Mutating a nanobody against a Paenibacillus LXG domain-containing protein

The starting design was a nanobody modelled against a helical face of an LXG domain-containing protein from Paenibacillus.

Target sequence: MFGLSRANNDVKSLEAAQELLSALETLKGRLNTAFKDRVIDTGYYQSVRADTHSIEQTLRTFALHHERSYNRSVGFVERMQQQQPKGMLSK

Starting nanobody: QVQLQESGGGLVQAGGSLRLSCAGSGRTRFIFEMAWFRQAPGKEREFVSSITWKSGSTVYRDSVKGRFTIARDNAANAVYLQMNSLKPEDTAVYYCAAGIVSDEYDYWGQGTQVTVSS

Predicted starting complex, target first:
Amino acid sequence: MFGLSRANNDVKSLEAAQELLSALETLKGRLNTAFKDRVIDTGYYQSVRADTHSIEQTLRTFALHHERSYNRSVGFVERMQQQQPKGMLSK
Amino acid sequence: QVQLQESGGGLVQAGGSLRLSCAGSGRTRFIFEMAWFRQAPGKEREFVSSITWKSGSTVYRDSVKGRFTIARDNAANAVYLQMNSLKPEDTAVYYCAAGIVSDEYDYWGQGTQVTVSS
Repeated sequence: MFGLSRANNDVKSLEAAQELLSALETLKGRLNTAFKDRVIDTGYYQSVRADTHSIEQTLRTFALHHERSYNRSVGFVERMQQQQPKGMLSK
Repeated sequence: QVQLQESGGGLVQAGGSLRLSCAGSGRTRFIFEMAWFRQAPGKEREFVSSITWKSGSTVYRDSVKGRFTIARDNAANAVYLQMNSLKPEDTAVYYCAAGIVSDEYDYWGQGTQVTVSS
């Protein structure tokens, strides 16, 4: 039971990180267009790119952490089920 | 955690077409991006194409643009590579790859051989 609660929280966290990473890709695209169109100068462009990269690295680490946590929880439950005879659980 | 199985490779004449398939199984819920790579004998493995699972956004290596098309089937947990106008330089083992973030691929298939003869 508690392993499945942690797994559910890991799913929510991981999916949220993936959504934010997708939004960062969109931001990068718009930033590149603004730079090409000379709406922003090199200084602003480089500064925002650096900040975006820093946030991206944090979100990637967060996503990988929750994937590992999820796999641990699900793997534990699967091993517990394999160690119990099928008839015992059914009855 | 994720198993990937390629199929659809084979021998084809130059100018021909081939469709590769990659089926995913296991803990596939978190796949964010899938990609095709290829490796010719004596060369380094190289990127061919990728697709973002949620948005459907695609990327192609310049040398295959207009000839290859990557597509996904979310219901089947599968990705496909339609290869048209094949050339001898496309000869390689093609690998399917998947990751939970873009540009990082933690899961790999065993590969399928594509041979393009003159």

Numbering runs sequentially along each chain, without an antibody scheme. In CDR1, Arg27 and Arg29 formed salt bridges with target Glu78 and Glu15, while Phe30 rested against target Val11, Leu14 and Tyr70. In CDR3, Ile100 and Val101 lay along target Leu21, Arg60, Ala63, Leu64 and Glu67. All structures and binding effects here are model predictions, and experiments might show otherwise. Each step mutated the template, the best design up to that point.

Step 1. Arg27Trp replaced the CDR1 arginine that paired with target Glu78, hydrogen-bonded to Asn71 and touched Val74. Predicted binding went down, and the template was kept. The variant could not be placed reliably, but a bulky, neutral indole would be a poor substitute for a flexible cation beside a glutamate.

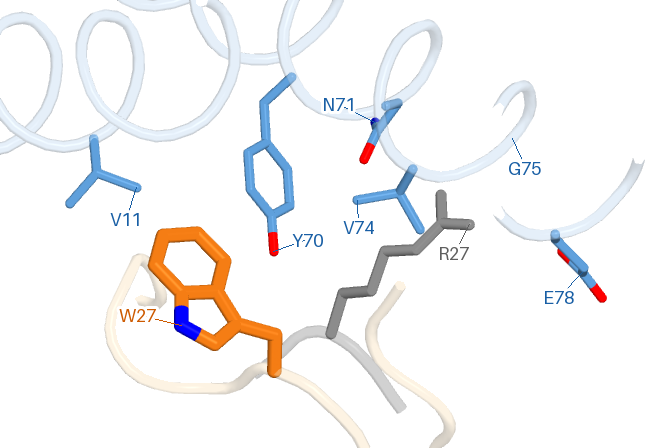
Arg27Trp near target Asn71, Val74 and Glu78, with the old side chain gray, the new one orange and target residues blue. Each close-up shows one of several predicted models, with close polar atoms joined by dashes; some don't hold up in repeat predictions, and the text doesn't count them.

Step 2. Val101Pro changed a CDR3 residue lying against target Leu21 and Arg60. Carrying it, the binder was predicted to bind less well than the template, and it was dropped. No dependable pose emerged. Proline restricts the backbone and removes an amide hydrogen, which may have distorted the loop.

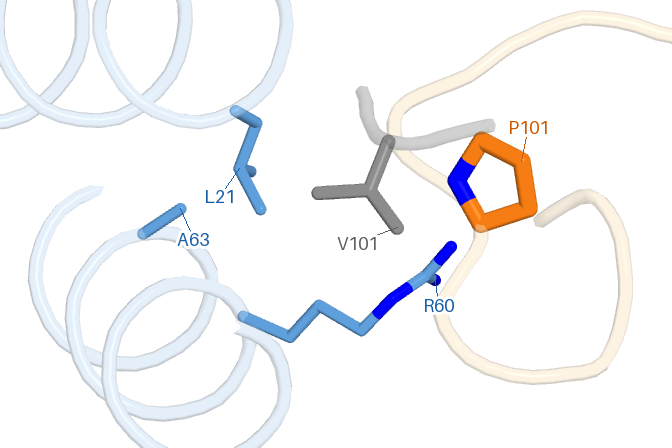
Val101Pro, laid onto the earlier pose, with target Leu21, Arg60 and Ala63.

Step 3. Phe30Leu altered the CDR1 residue whose ring met target Val11, Leu14 and Tyr70 and whose backbone hydrogen-bonded to Gln18. The computed change in binding was a decrease, so phenylalanine stayed. The pose was uncertain, though leucine plausibly covered too little of this hydrophobic patch.

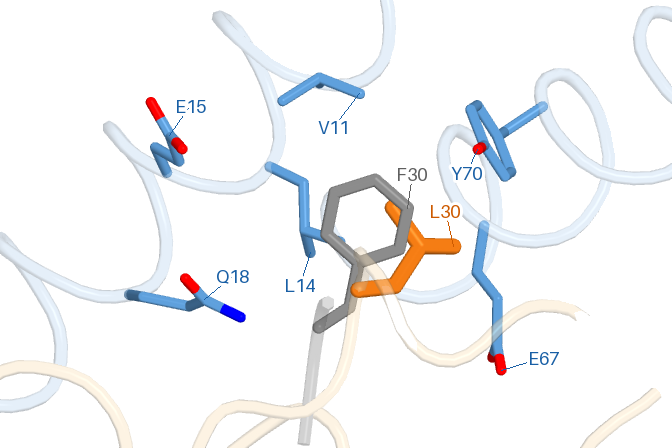
Phe30Leu with target Val11, Leu14, Gln18 and Tyr70.

Step 4. Phe30Trp + Ser57Ile changed the same ring together with a CDR2 serine that had no steady target contact. Predicted binding went up, and the pair became the template. Trp30 kept the phenylalanine's contacts and also reached target Glu15 and Glu67, while Ile57 grazed target Thr26. The binder's Arg29 and Glu104 lost their salt bridges. Wider coverage by the indole was a likely contributor, but the mutations were not tested separately.

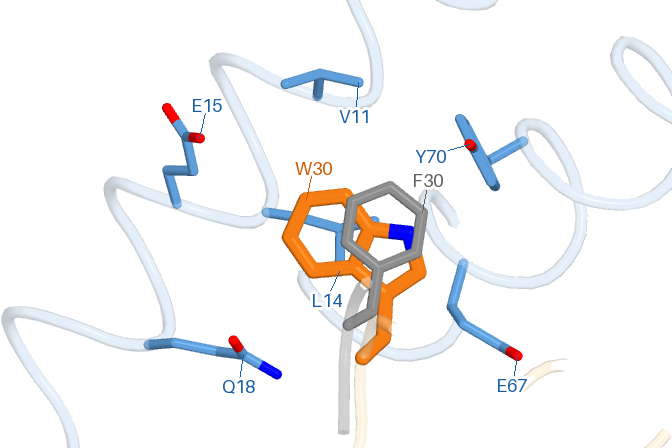
Phe30Trp with target Val11, Leu14, Glu15, Glu67 and Tyr70.

Step 5. Arg27Val removed the arginine that still formed a salt bridge with target Glu78. Modelled binding was severely impaired relative to the template, and the variant was discarded. It had no trustworthy pose. With both a large and a small hydrophobic replacement faring poorly, this position seemed to need arginine's charge or polar reach.

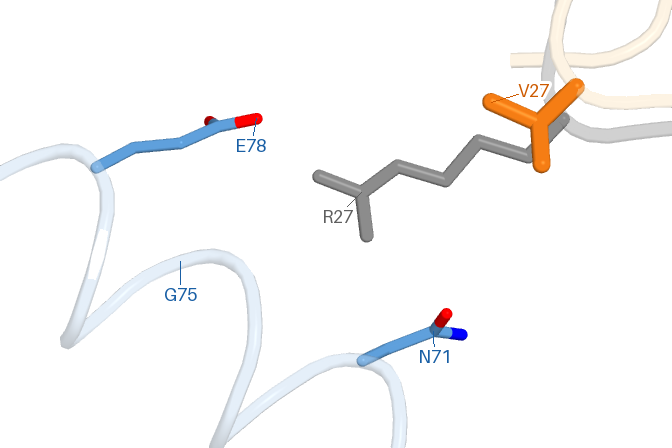
Arg27Val with target Asn71, Gly75 and Glu78.

Step 6. Trp53Leu changed a CDR2 residue with no consistent target contact. The predicted change in binding was essentially none, and the template stood. Leu53 also stayed clear of the target, which probably explained the indifference. Elsewhere, the binder's Lys54 paired with target Glu19, and Trp30 lost touch with target Glu67.

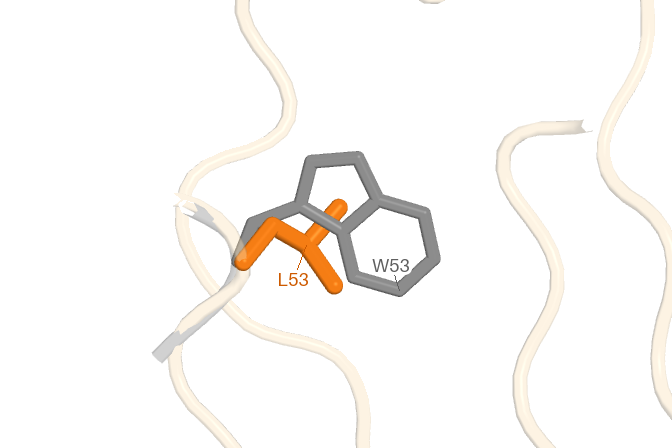
Trp53Leu, with no target residue close enough to be drawn.

Step 7. Glu104Ile replaced a CDR3 glutamate that leaned on target Arg60 but no longer formed a salt bridge with it. Predicted binding rose, and the mutation joined the template. Ile104 also lay against Arg60, and the binder's Ile57 settled against target Glu25. Isoleucine probably suited the aliphatic stem of the arginine without the cost of desolvating an unpaired carboxylate.

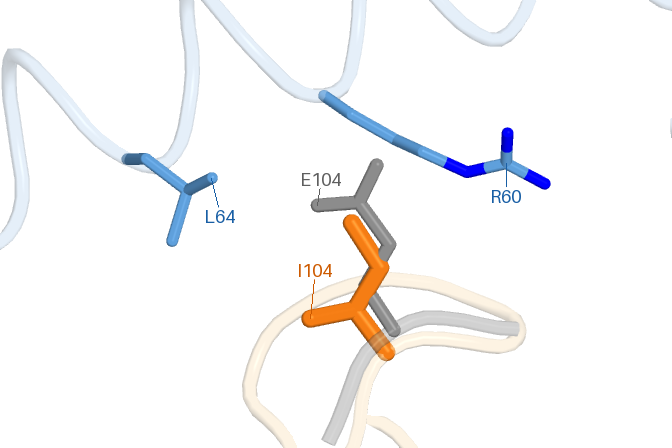
Glu104Ile with target Arg60 and Leu64.

Step 8. Ile100Val shortened the CDR3 side chain contacting target Ala63, Leu64 and Glu67. With it, the binder was expected to bind more weakly, so isoleucine was retained. Val100 kept Glu67 and a backbone hydrogen bond to target Gln18, but touched Leu14 in place of Ala63 and Leu64. Losing a single carbon apparently loosened the fit against that helix.

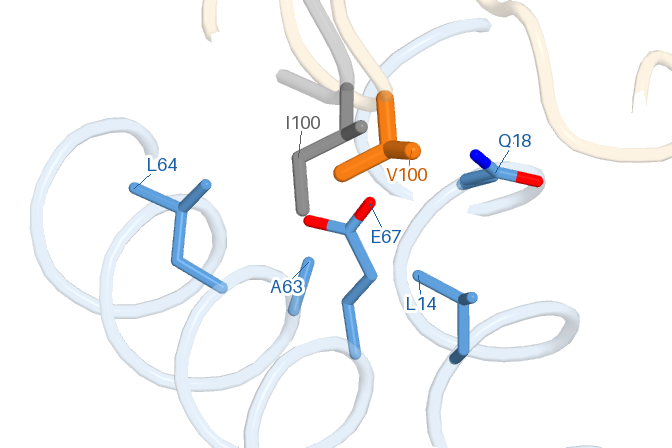
Ile100Val with target Leu14, Gln18, Ala63, Leu64 and Glu67.

Step 9. Arg29Asn + Ile100Phe changed a CDR1 arginine, by then hydrogen-bonded to target Tyr70, and the isoleucine against target Ala63, Leu64 and Glu67. The computed change in binding was a large decrease, and neither was kept. No reliable pose was found. A rigid ring may have crowded the isoleucine's site, although the asparagine could also have been responsible.

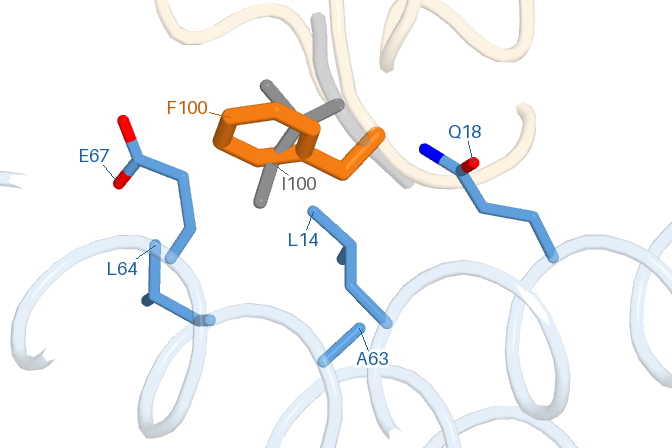
Ile100Phe with target Leu14, Ala63, Leu64 and Glu67.

Step 10. Arg29Ser changed only the arginine bonded to target Tyr70. Predicted binding stayed about level, as did the template. Ser29 made no lasting contact, and the binder's Arg27 traded its salt bridge with target Glu78 for contact with Tyr70. Arg29 thus looked dispensable, which cast more suspicion on Phe100 in step 9 without proving the case. Arg27's value also seemed to go beyond that salt bridge.

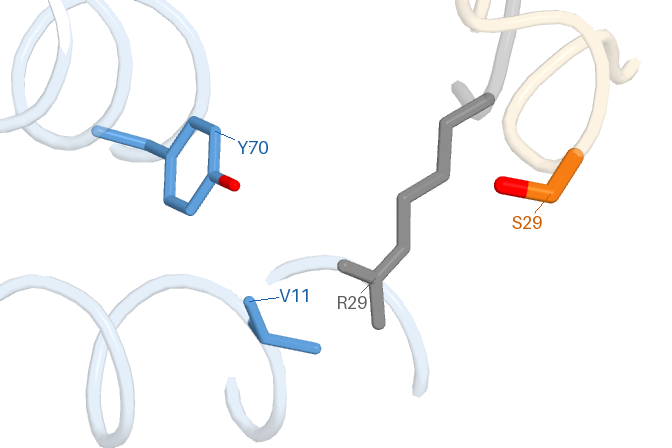
Arg29Ser with target Val11 and Tyr70.

Step 11. Thr52Ser removed a methyl group from a CDR2 residue that only brushed target Glu25. Carrying it, the binder improved in predicted binding and became the template. Ser52 and the binder's Ser55 both hydrogen-bonded to Glu25, and its Phe32 now lay against that glutamate, although Ile100 and Ser102 lost backbone hydrogen bonds to the target. The smaller side chain probably let the hydroxyls approach the carboxylate.

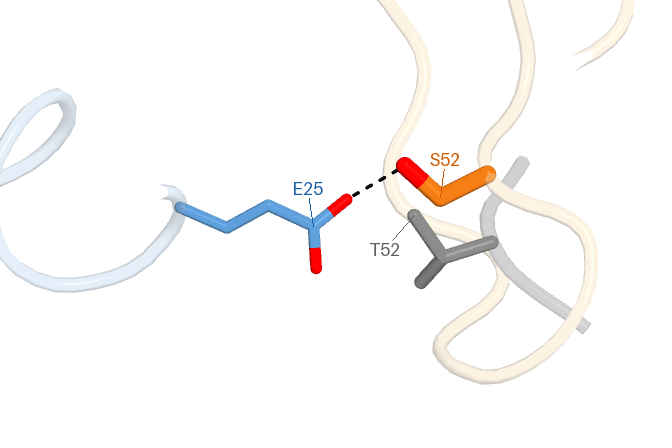
Thr52Ser with target Glu25.

Step 12. Ser52Arg put a long cation in place of the hydroxyl bonded to target Glu25. The modelled change in binding was a steep decrease, and serine remained. Arg52 did form a salt bridge with Glu25, but CDR1 contacts rearranged, with Arg27 losing target Glu78 and Arg29 losing its bond to target Tyr70. Arginine was probably too large here, despite its complementary charge.

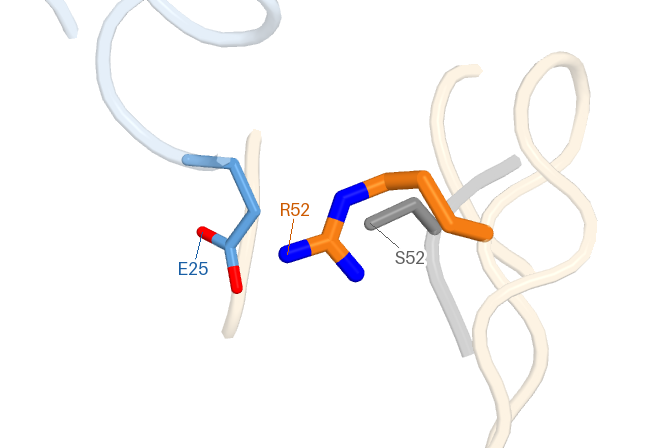
Ser52Arg with target Glu25.

Step 13. Asp103Gly + Ile104Ala trimmed neighbouring CDR3 residues. In the current template, Asp103 paired with target Lys28 and Arg49 while lying near Glu56, and Ile104 contacted target His53, Glu56, Gln57 and Arg60. Predicted binding fell sharply, and the pair was rejected. Neither new residue held a steady contact, and the binder's Val101 lost target Leu59. Lost charge pairing, lost packing and glycine's flexibility could all have contributed.

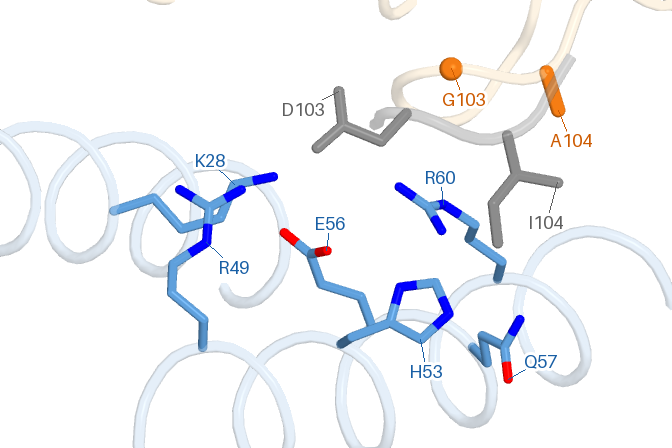
Asp103Gly + Ile104Ala with target Lys28, Arg49, His53, Glu56, Gln57 and Arg60.

Step 14. Asp103Arg reversed the charge facing target Lys28, Arg49 and Glu56. This binder was impaired in computed binding relative to the template and was set aside. Arg103 merely grazed target Arg60 and formed no salt bridge with Glu56. The basic residues at this site evidently favored an acidic partner, despite the nearby glutamate.

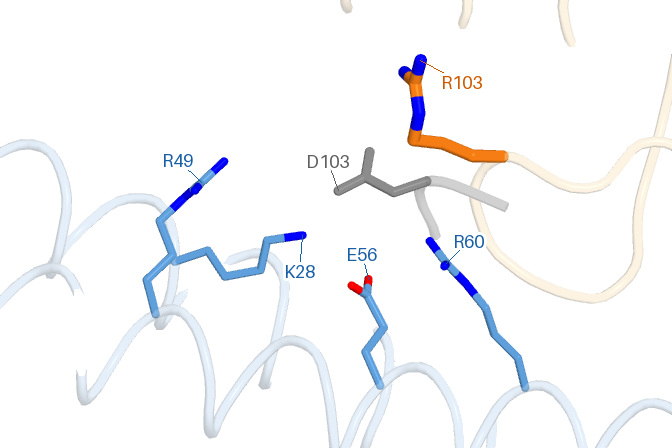
Asp103Arg with target Lys28, Arg49, Glu56 and Arg60.

Step 15. Ile31Asn made a CDR1 residue polar where it had only lightly touched target Gln18. The predicted change in binding was a large decrease, so isoleucine stayed. The pose was unreliable, and so slight a contact did not explain the loss. Ile31 may have supported the loop between the binder's Trp30 and Phe32.

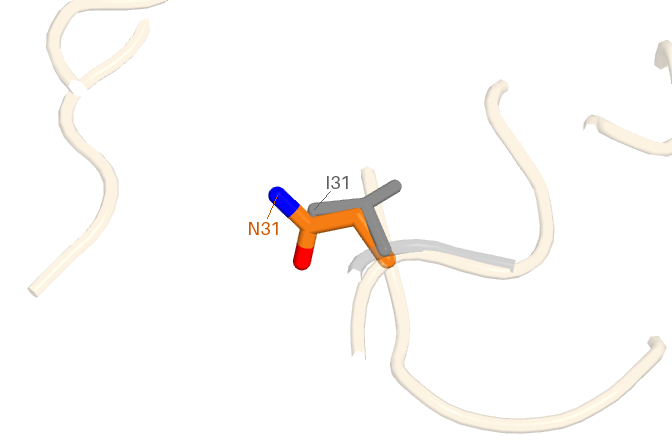
Ile31Asn, laid onto the earlier pose, with no target residue close enough to be drawn.

Step 16. Trp30Phe + Asp103Arg combined the charge reversal opposite target Lys28 and Arg49 with a smaller ring against target Val11, Leu14, Glu15 and Tyr70. Predicted binding dropped, and the template was unchanged. Phe30 lost Glu15 but kept the other contacts, while Arg103 again only skimmed target Arg60. Since Asp103Arg was unfavorable alone, this said little about tryptophan versus phenylalanine.

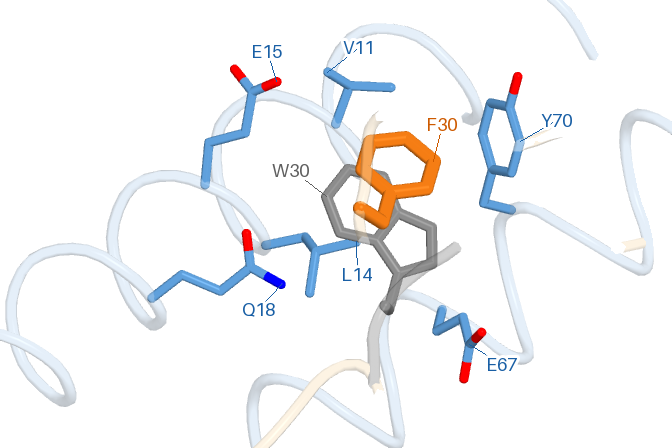
Trp30Phe with target Val11, Leu14, Glu15 and Tyr70.

Step 17. Asp106Leu replaced a CDR3 aspartate that now lay against target Arg60 and formed a salt bridge with it. Carrying it, the binder was predicted to be far weaker, and it was not taken forward. The pose shifted, Leu106 scarcely reached target Leu64, and the binder's Ser102 lost a hydrogen bond to target Glu56. The charge pair had probably held CDR3 in register.

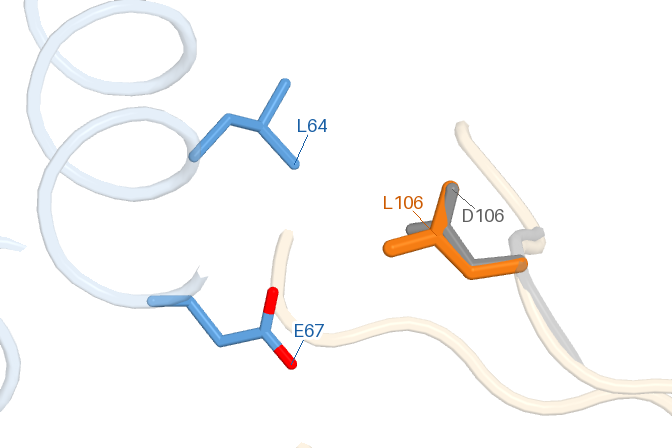
Asp106Leu with target Leu64 and Glu67, the old binder laid onto the new pose.

Step 18. Phe32Leu + Ser52Asn changed the CDR1 ring against target Gln18, Leu21 and Glu25 and the CDR2 serine bonded to that glutamate. The computed change in binding was a large decrease, and both were discarded. No credible pose resulted. Reduced packing by leucine or crowding by asparagine could have been the cause, and the two could not be separated.

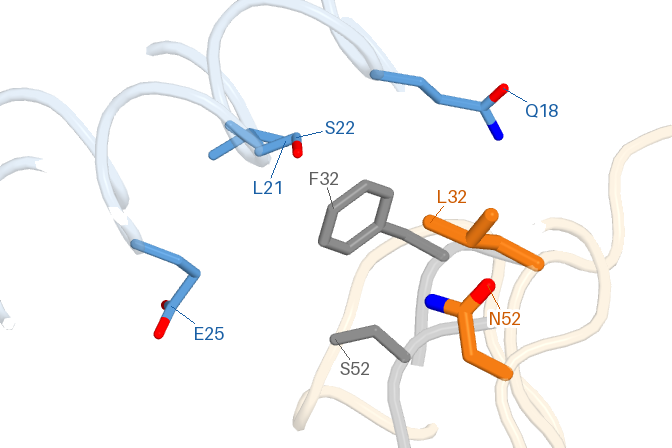
Phe32Leu + Ser52Asn with target Gln18, Leu21, Ser22 and Glu25.

The best design overall was the template from step 11, carrying Phe30Trp + Thr52Ser + Ser57Ile + Glu104Ile. Its predicted binding was far better than that of the start, and its interface was modelled with confidence.

Final nanobody: QVQLQESGGGLVQAGGSLRLSCAGSGRTRWIFEMAWFRQAPGKEREFVSSISWKSGITVYRDSVKGRFTIARDNAANAVYLQMNSLKPEDTAVYYCAAGIVSDIYDYWGQGTQVTVSS

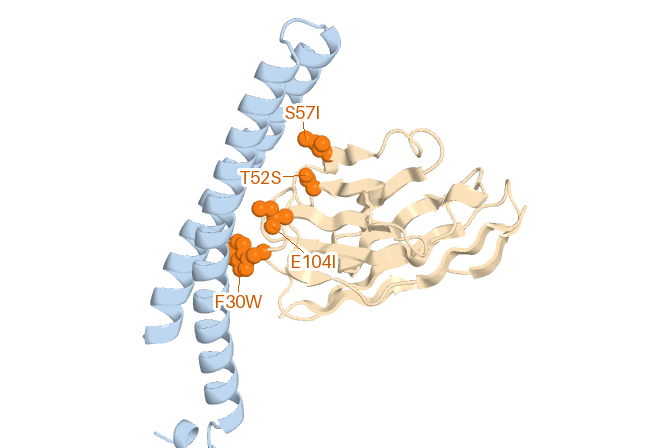
The final complex, with the target pale blue, the binder pale orange and side chains that differ from the start as orange spheres.

In CDR1, the predictions favored arginine at 27 near target Asn71 and Glu78, an aromatic ring at 30 over target Val11, Leu14 and Tyr70, and isoleucine at 31. Trp30 was only introduced together with Ile57, and Phe32 was only changed in a pair, so their individual worth remained uncertain. In CDR2, they favored a small hydroxyl at 52 facing target Glu25. In CDR3, they favored branched hydrophobic residues, namely Ile100, Val101 and Ile104, along the target helix from His53 to Glu67. They also favored aspartates at 103, opposite target Lys28 and Arg49, and at 106, opposite target Arg60.

Binder positions 29 and 53 tolerated serine and leucine, respectively. The predictions argued against hydrophobic replacements at 27 or 106, leucine at 30, asparagine at 31, a shorter side chain at 100, proline at 101 and a positive charge at 103. They also argued against a bulky residue at 52, even one that formed a salt bridge.